Substitutions in a minibinder against a DUF2833 domain-containing protein

The target was a DUF2833 domain-containing protein from Nitrobacteraceae, possibly just one domain of it.

Target sequence: MRGYVQRATVEDVTYIANHLRQADRDECDAMTGAPPELILPQSVGAGRDVWTFHRGDGLPAGVFGVDPTPLPEVGIVWMVSTDEITKHKFEFLTRCRPYVEALNDKYPIITNMVDARNTLHHRWLKWLGFSFLRRIEQWGARSVPFYEFARMKQTCA

Starting binder sequence: MSELIKILYEYLAENYDFDEEEEEILKEVLEKLPDFPSSEEDAIEYFMQNSEQIVHLVRLLKRVRQ

The two are predicted to dock like this:
């Protein structure tokens, strides 16, 4: 059976948060200083742009979405996953690409920071069409290196 | 500028150096906070939890708008 994407539920996001791949757990700590088990389920709700990727048998393996900002043209994208995602990376990325494109239609600029240690996500972001803009040596709650990345619908000039 | 916007601006200005263009963008962001989220109390909470991302937005928009 093929994997699939659906709207996130608290149950599935809680499962993913408790089974995060180590680099995603380390990134959440570096960014927020707070446990992902506490933070991630708070992103779920009616009207939220948050989805989970599942194996064909229904096991949740990753969650991604966008948070609005005070600037309607800018959205903050994010993604975390379990170790299981590495067995399904092509299927996951192929399924995610239409969502990334739709988010860019809604938000002309989608952006965030990625931990310099989370090299799998660097490759995935590049494959999904994000550009890496700057390296910031001291970012987040732990003041460690992150890369700024963005995907823009149009050139802004 | 409202008193809230001035307070939040001064909070960030103690820790970051903004040029003239970044300052204009920062004021734009801060002016929109009371409508996002839905109340002034929510805006203060959002700011305190997201001040670093607000700086990120300001600097990103400066580069995009050039």
């Amino acid at each position: 059976m093929r994997g699939y994407v659906q709207r996130a539920t608290v149950e599935d996001v809680t499962y993913i948060a408790n089974h995060l791949r180590q680099a995603d757990r380390d990134e959440c700590d570096a960014m927020t200083g707070a446990p992902p088990e506490l933070i991630l389920p708070q992103s779920v709700g009616a009207g939220r742009d948050v989805w989970t990727f599942h194996r064909g048998d229904g096991l949740p393996a990753g969650v991604f979405g966008v948070d609005p900002t005070p600037l309607p043209e800018v959205g903050i994208v994010w993604m975390v996953s379990t170790d299981e995602i590495t067995k399904h990376k092509f299927e996951f990325l192929t399924r995610c690409r239409p969502y990334v494109e739709a988010l860019n239609d809604k938000y002309p600029i989608i952006t965030n920071m990625v931990d310099a240690r989370n090299t799998l996500h660097h490759r995935w972001l590049k494959w999904l069409g994000f550009s890496f803009l700057r390296r910031i040596e001291q970012w987040g709650a732990r003041s460690v290196p992150f890369y700024e990345f963005a995907r823009m619908k149009q050139t802004c000039a | 500028m409202s008193e809230l916007i001035k307070i939040l601006y001064e909070y960030l200005a103690e820790n970051y150096d903004f040029d003239e263009e970044e300052e204009e963008i920062l004021k734009e962001v801060l002016e929109k906070l009371p409508d996002f989220p839905s109340s002034e109390e929510d805006a203060i909470e959002y700011f305190m939890q997201n001040s670093e991302q607000i700086v990120h937005l300001v600097r990103l928009l400066k580069r995009v708008r050039q």

All structures and binding outcomes here are in silico predictions, not measurements.

Mutant 1 introduced Q49N into the starting binder, the initial template (the best design so far). The substitution was predicted to strongly disfavor complex formation, and no reliable pose emerged. Binder Q49, in helix 3, had made no consistent contact with the target, so the contacts did not explain why a slightly shorter amide cost so much. The template was kept.

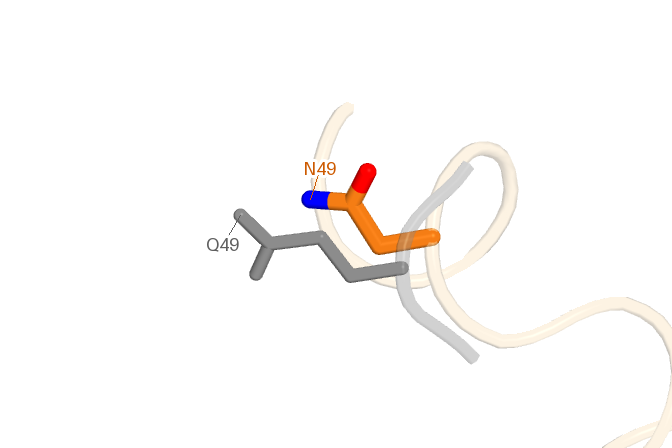
Q49N, with no target residue close enough to draw; close-ups show the old side chain in gray, the new one in orange and target residues in blue. Throughout, dashed lines are the polar contacts of just the one model drawn; some don't hold up in repeat predictions, and the text doesn't count them.

Mutant 2 carried E52F, which greatly weakened predicted affinity and was dropped. Binder E52, in helix 3, had rested against target W139 and hydrogen bonded to the backbone of G140 in the same loop. A phenylalanine side chain cannot make that bond, which may have mattered in this background, but the mutant could not be placed well enough to tell.

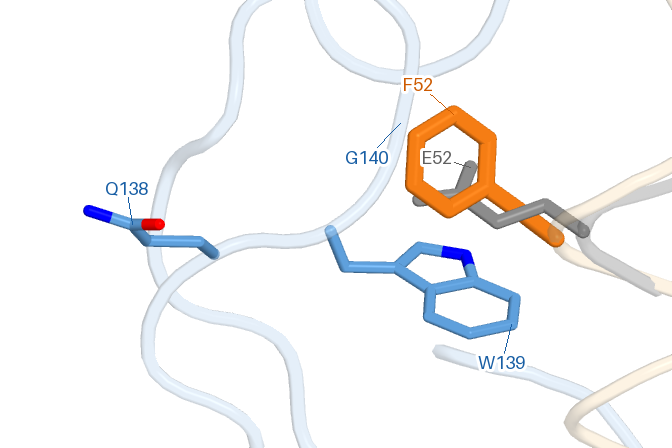
E52F with target Q138, W139 and G140.

In mutant 3, Q53R reduced modelled binding and was not retained. Binder Q53, in helix 3, had lain against target I76, a hydrophobic strand residue. The arginine instead met target R134, I136, W139 and E148 in a shifted pose. Binder K32, L60 and L61 gained contacts, while V29 left target P70 and F36 left P68 and T69. A long, charged side chain was probably a poor partner for I76.

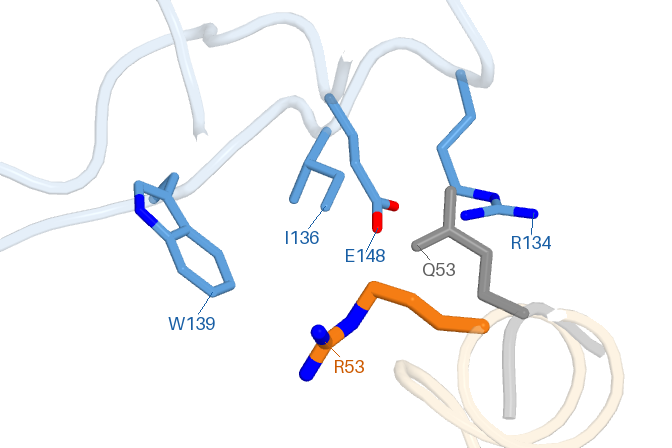
Q53R with target R134, I136, W139 and E148, the old binder laid onto the new pose.

For mutant 4, the model estimated that L60R sharply diminished binding, leaving no dependable pose. Binder L60, in helix 3, had packed against T111 on a target strand. Arginine presumably brought a charge to a site better suited to a nonpolar group. Leucine stayed.

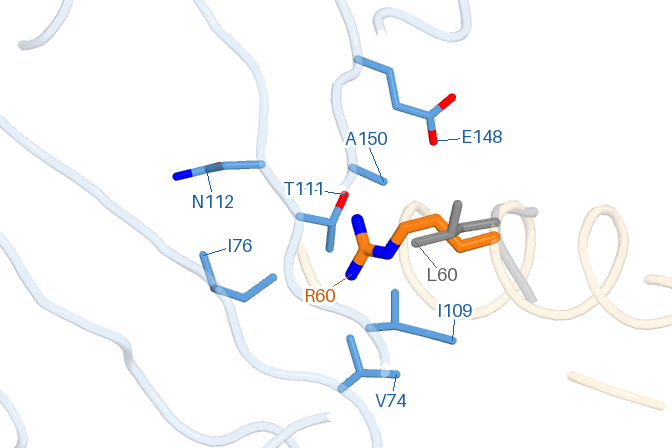
L60R laid onto the earlier pose, with target V74, I76, I109, T111, N112, E148 and A150.

Mutant 5 combined E28Q, K32N and L57P. Relative to the template, the set seemed in the model to strongly disfavor complex formation, and it was discarded. In binder helix 2, E28 had touched target L71, close to the like-charged E73, and K32 had touched P70. In helix 3, L57 had met target T69. The new contacts could not be resolved. Proline tends to break helices, making L57P a likely cause, though it was not tested alone.

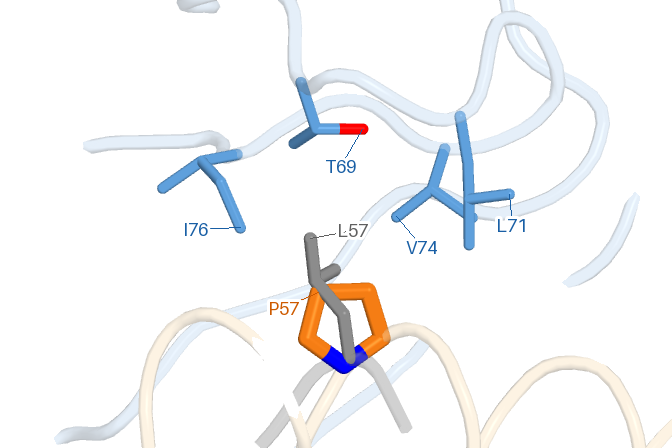
L57P with target T69, L71, V74 and I76.

Mutant 6 combined V29I, E52F and L61M, which together improved predicted affinity and became the template. Binder I29, in helix 2, covered target P70 and L71 as valine had, and M61, in helix 3, kept leucine's contact with L71. F52 traded the hydrogen bond for packing against target W139 and G140. Binder V55 also reached W139, while F36 lost target P68, T69 and P70. Since E52F had fared badly alone, its effect apparently depended on the accompanying substitutions.

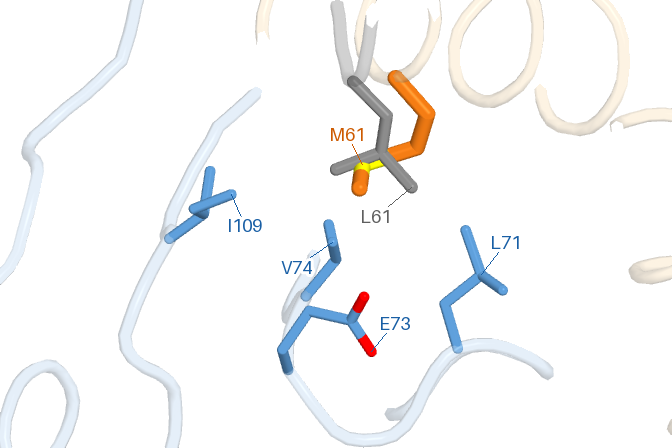
L61M with target L71, E73, V74 and I109.

In mutant 7, S51V boosted computed binding and was carried forward. Neither serine nor valine at this helix 3 position held a contact with the target, but binder M61 now reached target I109. The benefit may have been indirect, perhaps through a small change in how the helix sat.

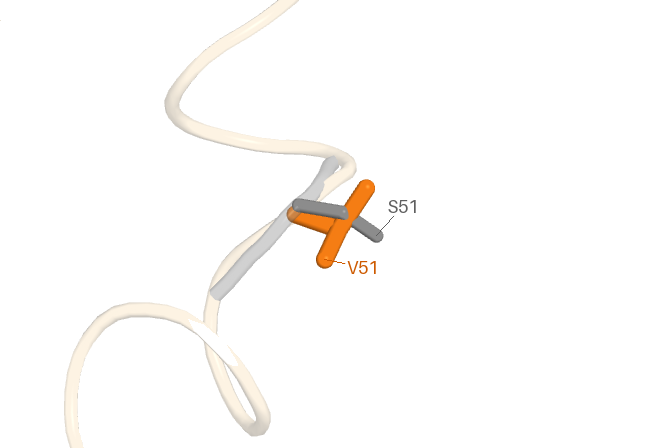
S51V, with no target residue close enough to draw.

For mutant 8, the model estimated that K6R, L8M and Q53L together did not appreciably change binding, so the template stood. Binder positions 6 and 8, in helix 1, stayed off the target, and L53 lay against target I76 as glutamine had. Binder E28 lost target L71, and M61 lost I109. Leucine appeared to be tolerated at 53, though opposing effects could have cancelled.

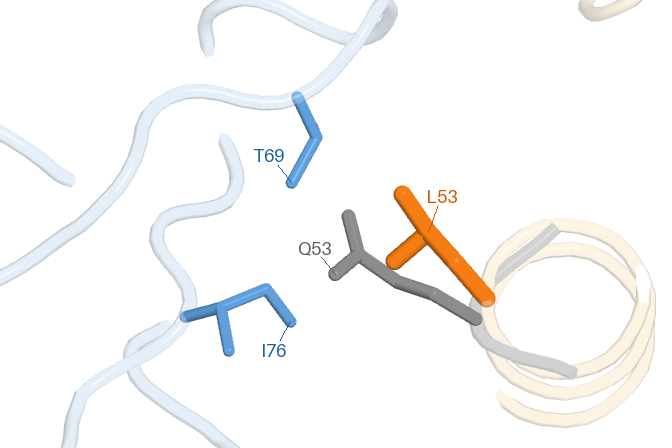
Q53L with target T69 and I76.

Mutant 9 carried K32F, F36D and H56V. The combination was predicted to strongly disfavor complex formation, gave no credible pose and was dropped. In this template, binder K32 touched target P70, and F36 was again seen against P68, T69 and P70. Binder H56, in helix 3, hydrogen bonded to target T111 and E148 amid N112, M113 and W139. Valine cannot supply those bonds, and aspartate is a poor replacement for a ring packed against prolines, but the individual costs were not separated.

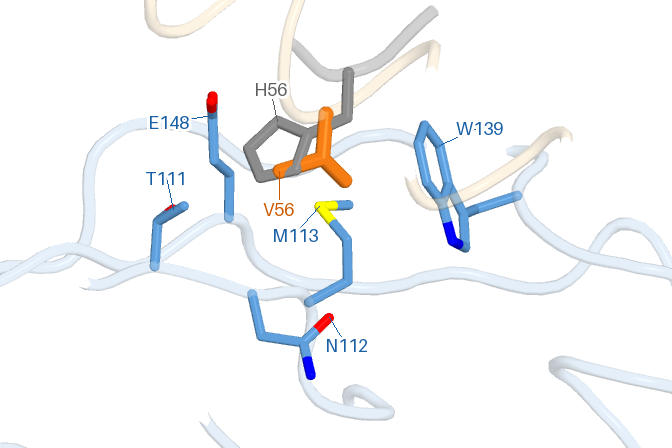
H56V with target T111, N112, M113, W139 and E148.

Mutant 10, R59Y, weakened predicted affinity and was set aside. Binder R59, in helix 3, had only grazed target R134, and tyrosine only grazed R134 and W139. Binder L57, L60 and R63 gained target L71, V74 and L133, respectively, while E28 lost L71. These changes offered no clear reason for the decline.

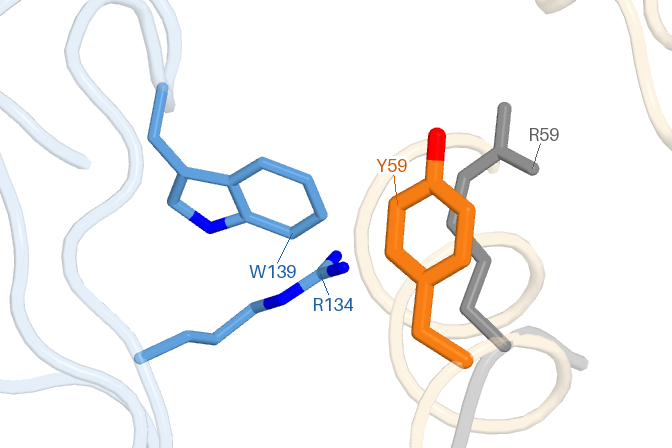
R59Y with target R134 and W139.

In mutant 11, R63Q reduced modelled binding, so arginine was kept. Binder R63, in helix 3, had formed a salt bridge with target E148 while lying against the like-charged R134. Glutamine removed that repulsion and hydrogen bonded to R134, but gave up the salt bridge. Pairing with E148 was apparently worth more than relief from the nearby positive charge.

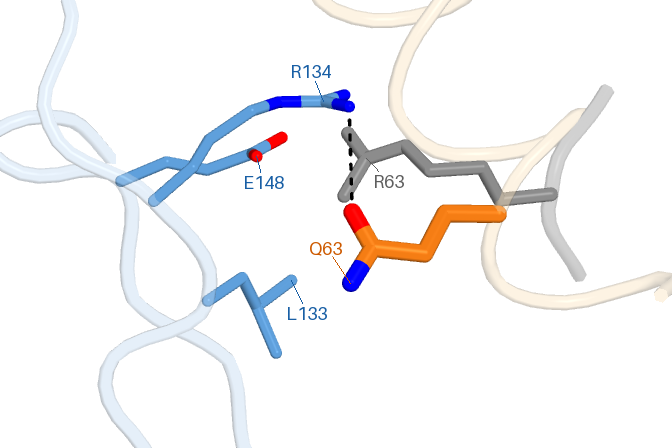
R63Q with target L133, R134 and E148.

For mutant 12, the model estimated that E23K left binding essentially unchanged, and the template stood. Binder position 23, in helix 2, did not engage the target with either side chain, consistent with the charge reversal mattering little.

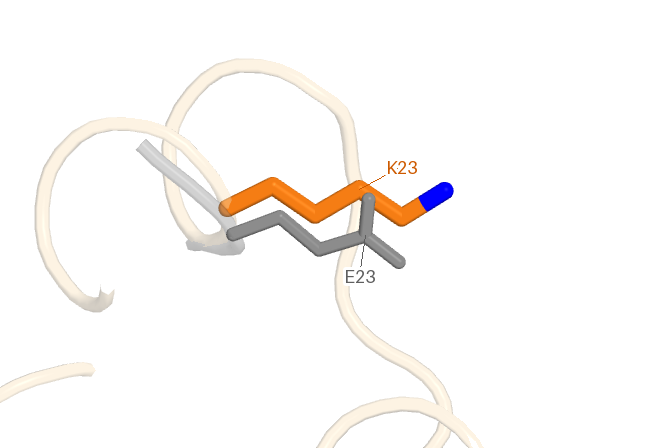
E23K, with no target residue close enough to draw.

Mutant 13, I44A, seemed in the model to leave complex formation about as favorable as in the template, and was not adopted. Neither isoleucine nor alanine at this helix 3 position made a lasting target contact, so trimming the side chain took nothing directly from the interface.

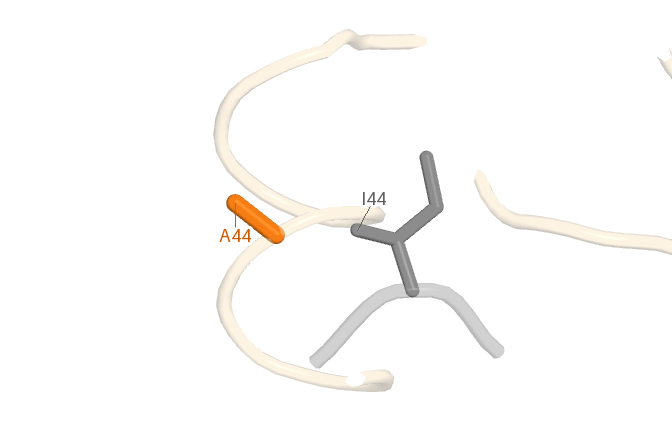
I44A, the old binder laid onto the new pose, with no target residue close enough to draw.

Mutant 14, F52H, left predicted affinity much as it was, and phenylalanine remained. Binder F52 had covered target W139, G140 and A141. Histidine still met W139 and G140, although binder V55 lost W139. In this background, a smaller and more polar ring appeared to serve the loop about equally well.

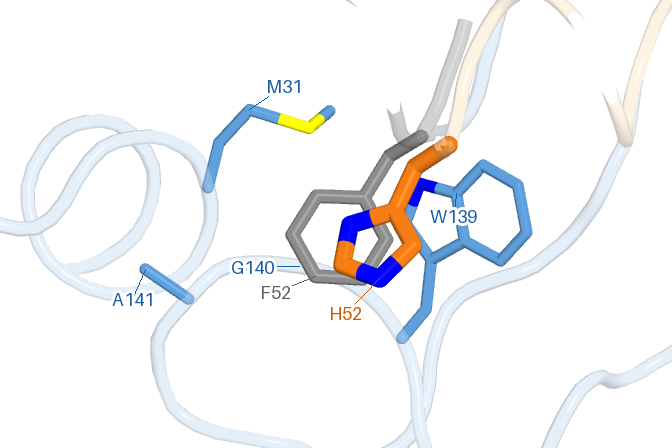
F52H with target M31, W139, G140 and A141.

In mutant 15, the reversion M61L greatly reduced computed binding, so methionine stayed. Binder M61 had spanned target L71, E73 and I109, whereas leucine reached only L71. Binder R63 also stopped packing against target R134. The longer, unbranched methionine probably bridged the target's loop and strand in a way leucine could not. This isolated position 61 as important in this template and suggested that it had contributed to the gain in mutant 6.

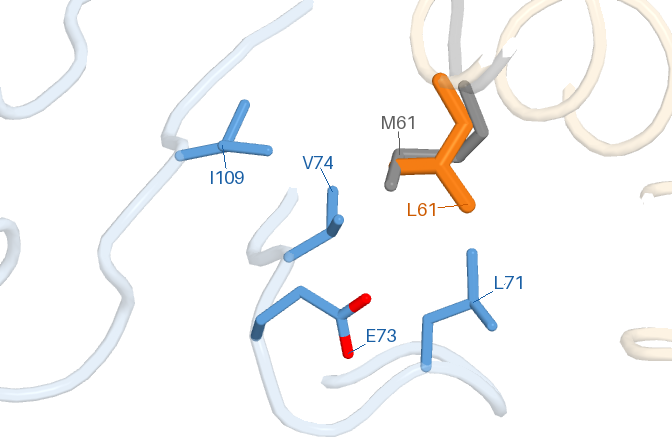
M61L with target L71, E73, V74 and I109.

For mutant 16, the model estimated that N15R, Y16F and Q53L together boosted binding, and this became the template. Binder positions 15, in helix 1, and 16, in the following loop, had no persistent target contacts before or after. L53 took over glutamine's contact with target I76, and binder E28 lost L71. Leucine is a natural match for isoleucine, but Q53L had brought no net gain in mutant 8, so no single substitution could be credited.

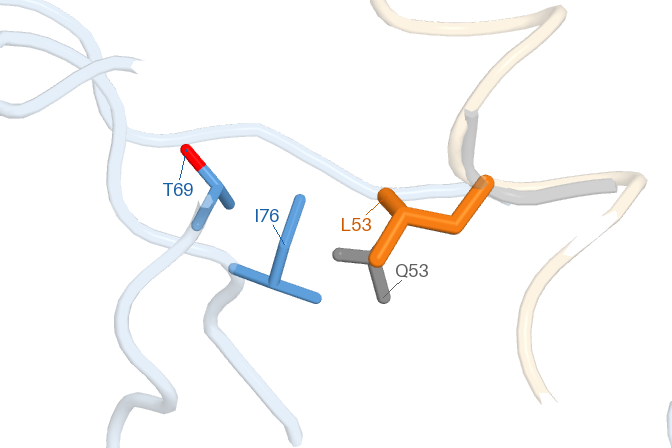
Q53L with target T69 and I76.

Mutant 17, L60F, was predicted to leave complex formation largely unaffected, and leucine was retained. Where binder L60 had touched target T111, the ring met I109, L133, E148, A150 and M152. Binder E28 regained target L71, but H56 lost N112 and V64 lost I109. The site evidently had room for a larger nonpolar group, though its broader packing may have come at its neighbors' expense.

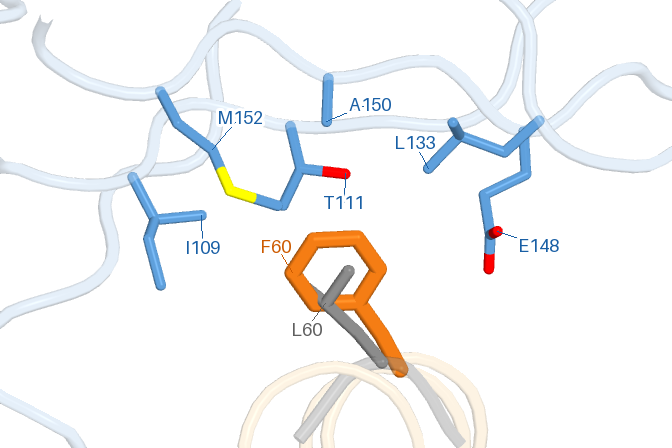
L60F with target I109, T111, L133, E148, A150 and M152.

Mutant 18, P37A, improved predicted affinity and became the template. Neither residue at this helix 2 position had a stable target contact, so the contacts did not account for the gain. Removing proline's backbone constraint may have helped the segment next to binder F36 settle.

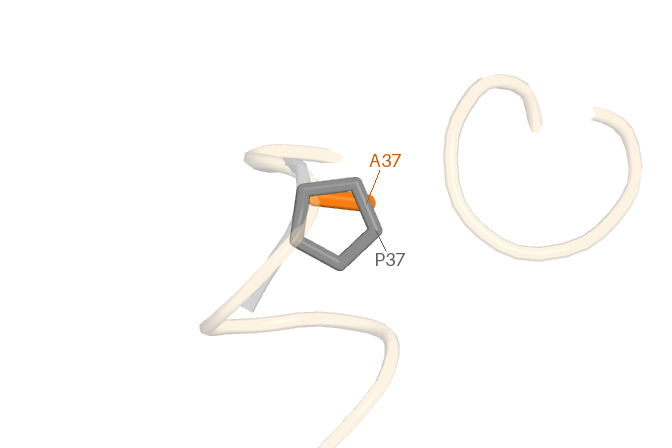
P37A, with no target residue close enough to draw.

In mutant 19, L57H greatly reduced modelled binding and was discarded. Binder L57 had packed against target T69 and V74. Histidine kept T69 but met I76 instead of V74. Binder H56 lost its packing with target T111 and N112, and K32 lost L71. A polar ring probably fitted this largely hydrophobic spot poorly and disturbed the adjacent H56.

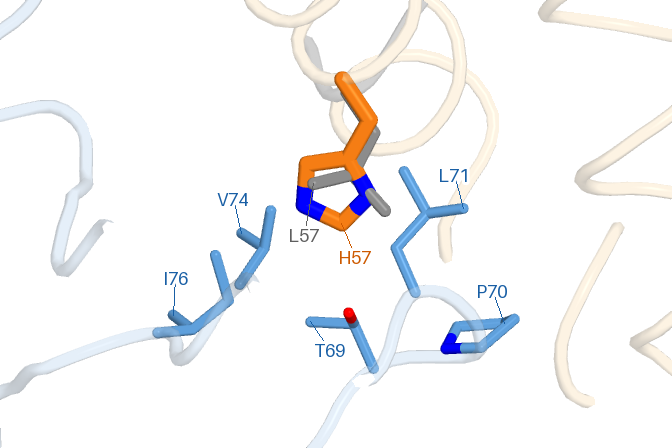
L57H with target T69, P70, L71, V74 and I76.

The best design overall was mutant 18, carrying N15R, Y16F, V29I, P37A, S51V, E52F, Q53L and L61M. It was predicted to bind far better than the starting binder, and its interface was modelled with confidence.

Final binder sequence: MSELIKILYEYLAERFDFDEEEEEILKEILEKLPDFASSEEDAIEYFMQNVFLIVHLVRLMKRVRQ

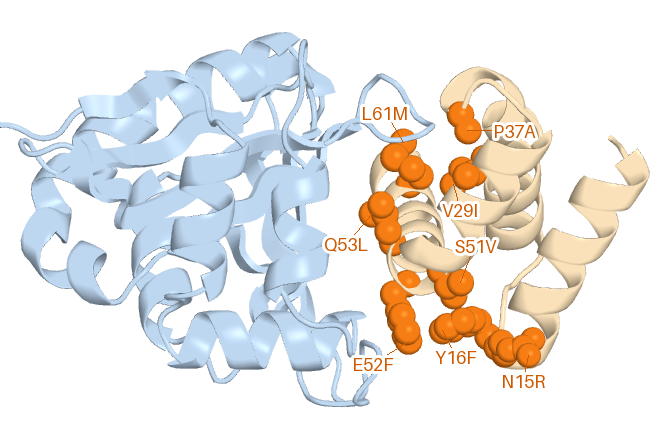
The final complex, with the target in pale blue, the binder in pale orange and side chains that differ from the start as orange spheres.

Taken together, the predictions favored a binder whose helix 3 laid mostly nonpolar side chains across the target's strands. Binder L53 met target I76, L57 met T69 and V74, L60 met T111, and V64 met I109. Methionine at 61, reaching target L71, E73 and I109, was strongly preferred to leucine. Polar residues had specific partners: binder H56 hydrogen bonded to target T111 and E148, and a positive charge at 63 paired with E148 despite the nearby R134.

The favored design also covered the flanking loops. Binder I29, K32, L33, F36 and Y46 gathered around target P70, while F52 and V55 lay against W139. Histidine could stand in at 52 and phenylalanine at 60, with no predicted gain. The predictions argued against arginine at 53 or 60, histidine at 57, tyrosine at 59, glutamine at 63, E52F alone in the starting binder and, less directly, proline at 57 or loss of H56. Positions without target contacts also needed care, since the model favored valine at 51 and alanine at 37, and strongly preferred glutamine to asparagine at 49.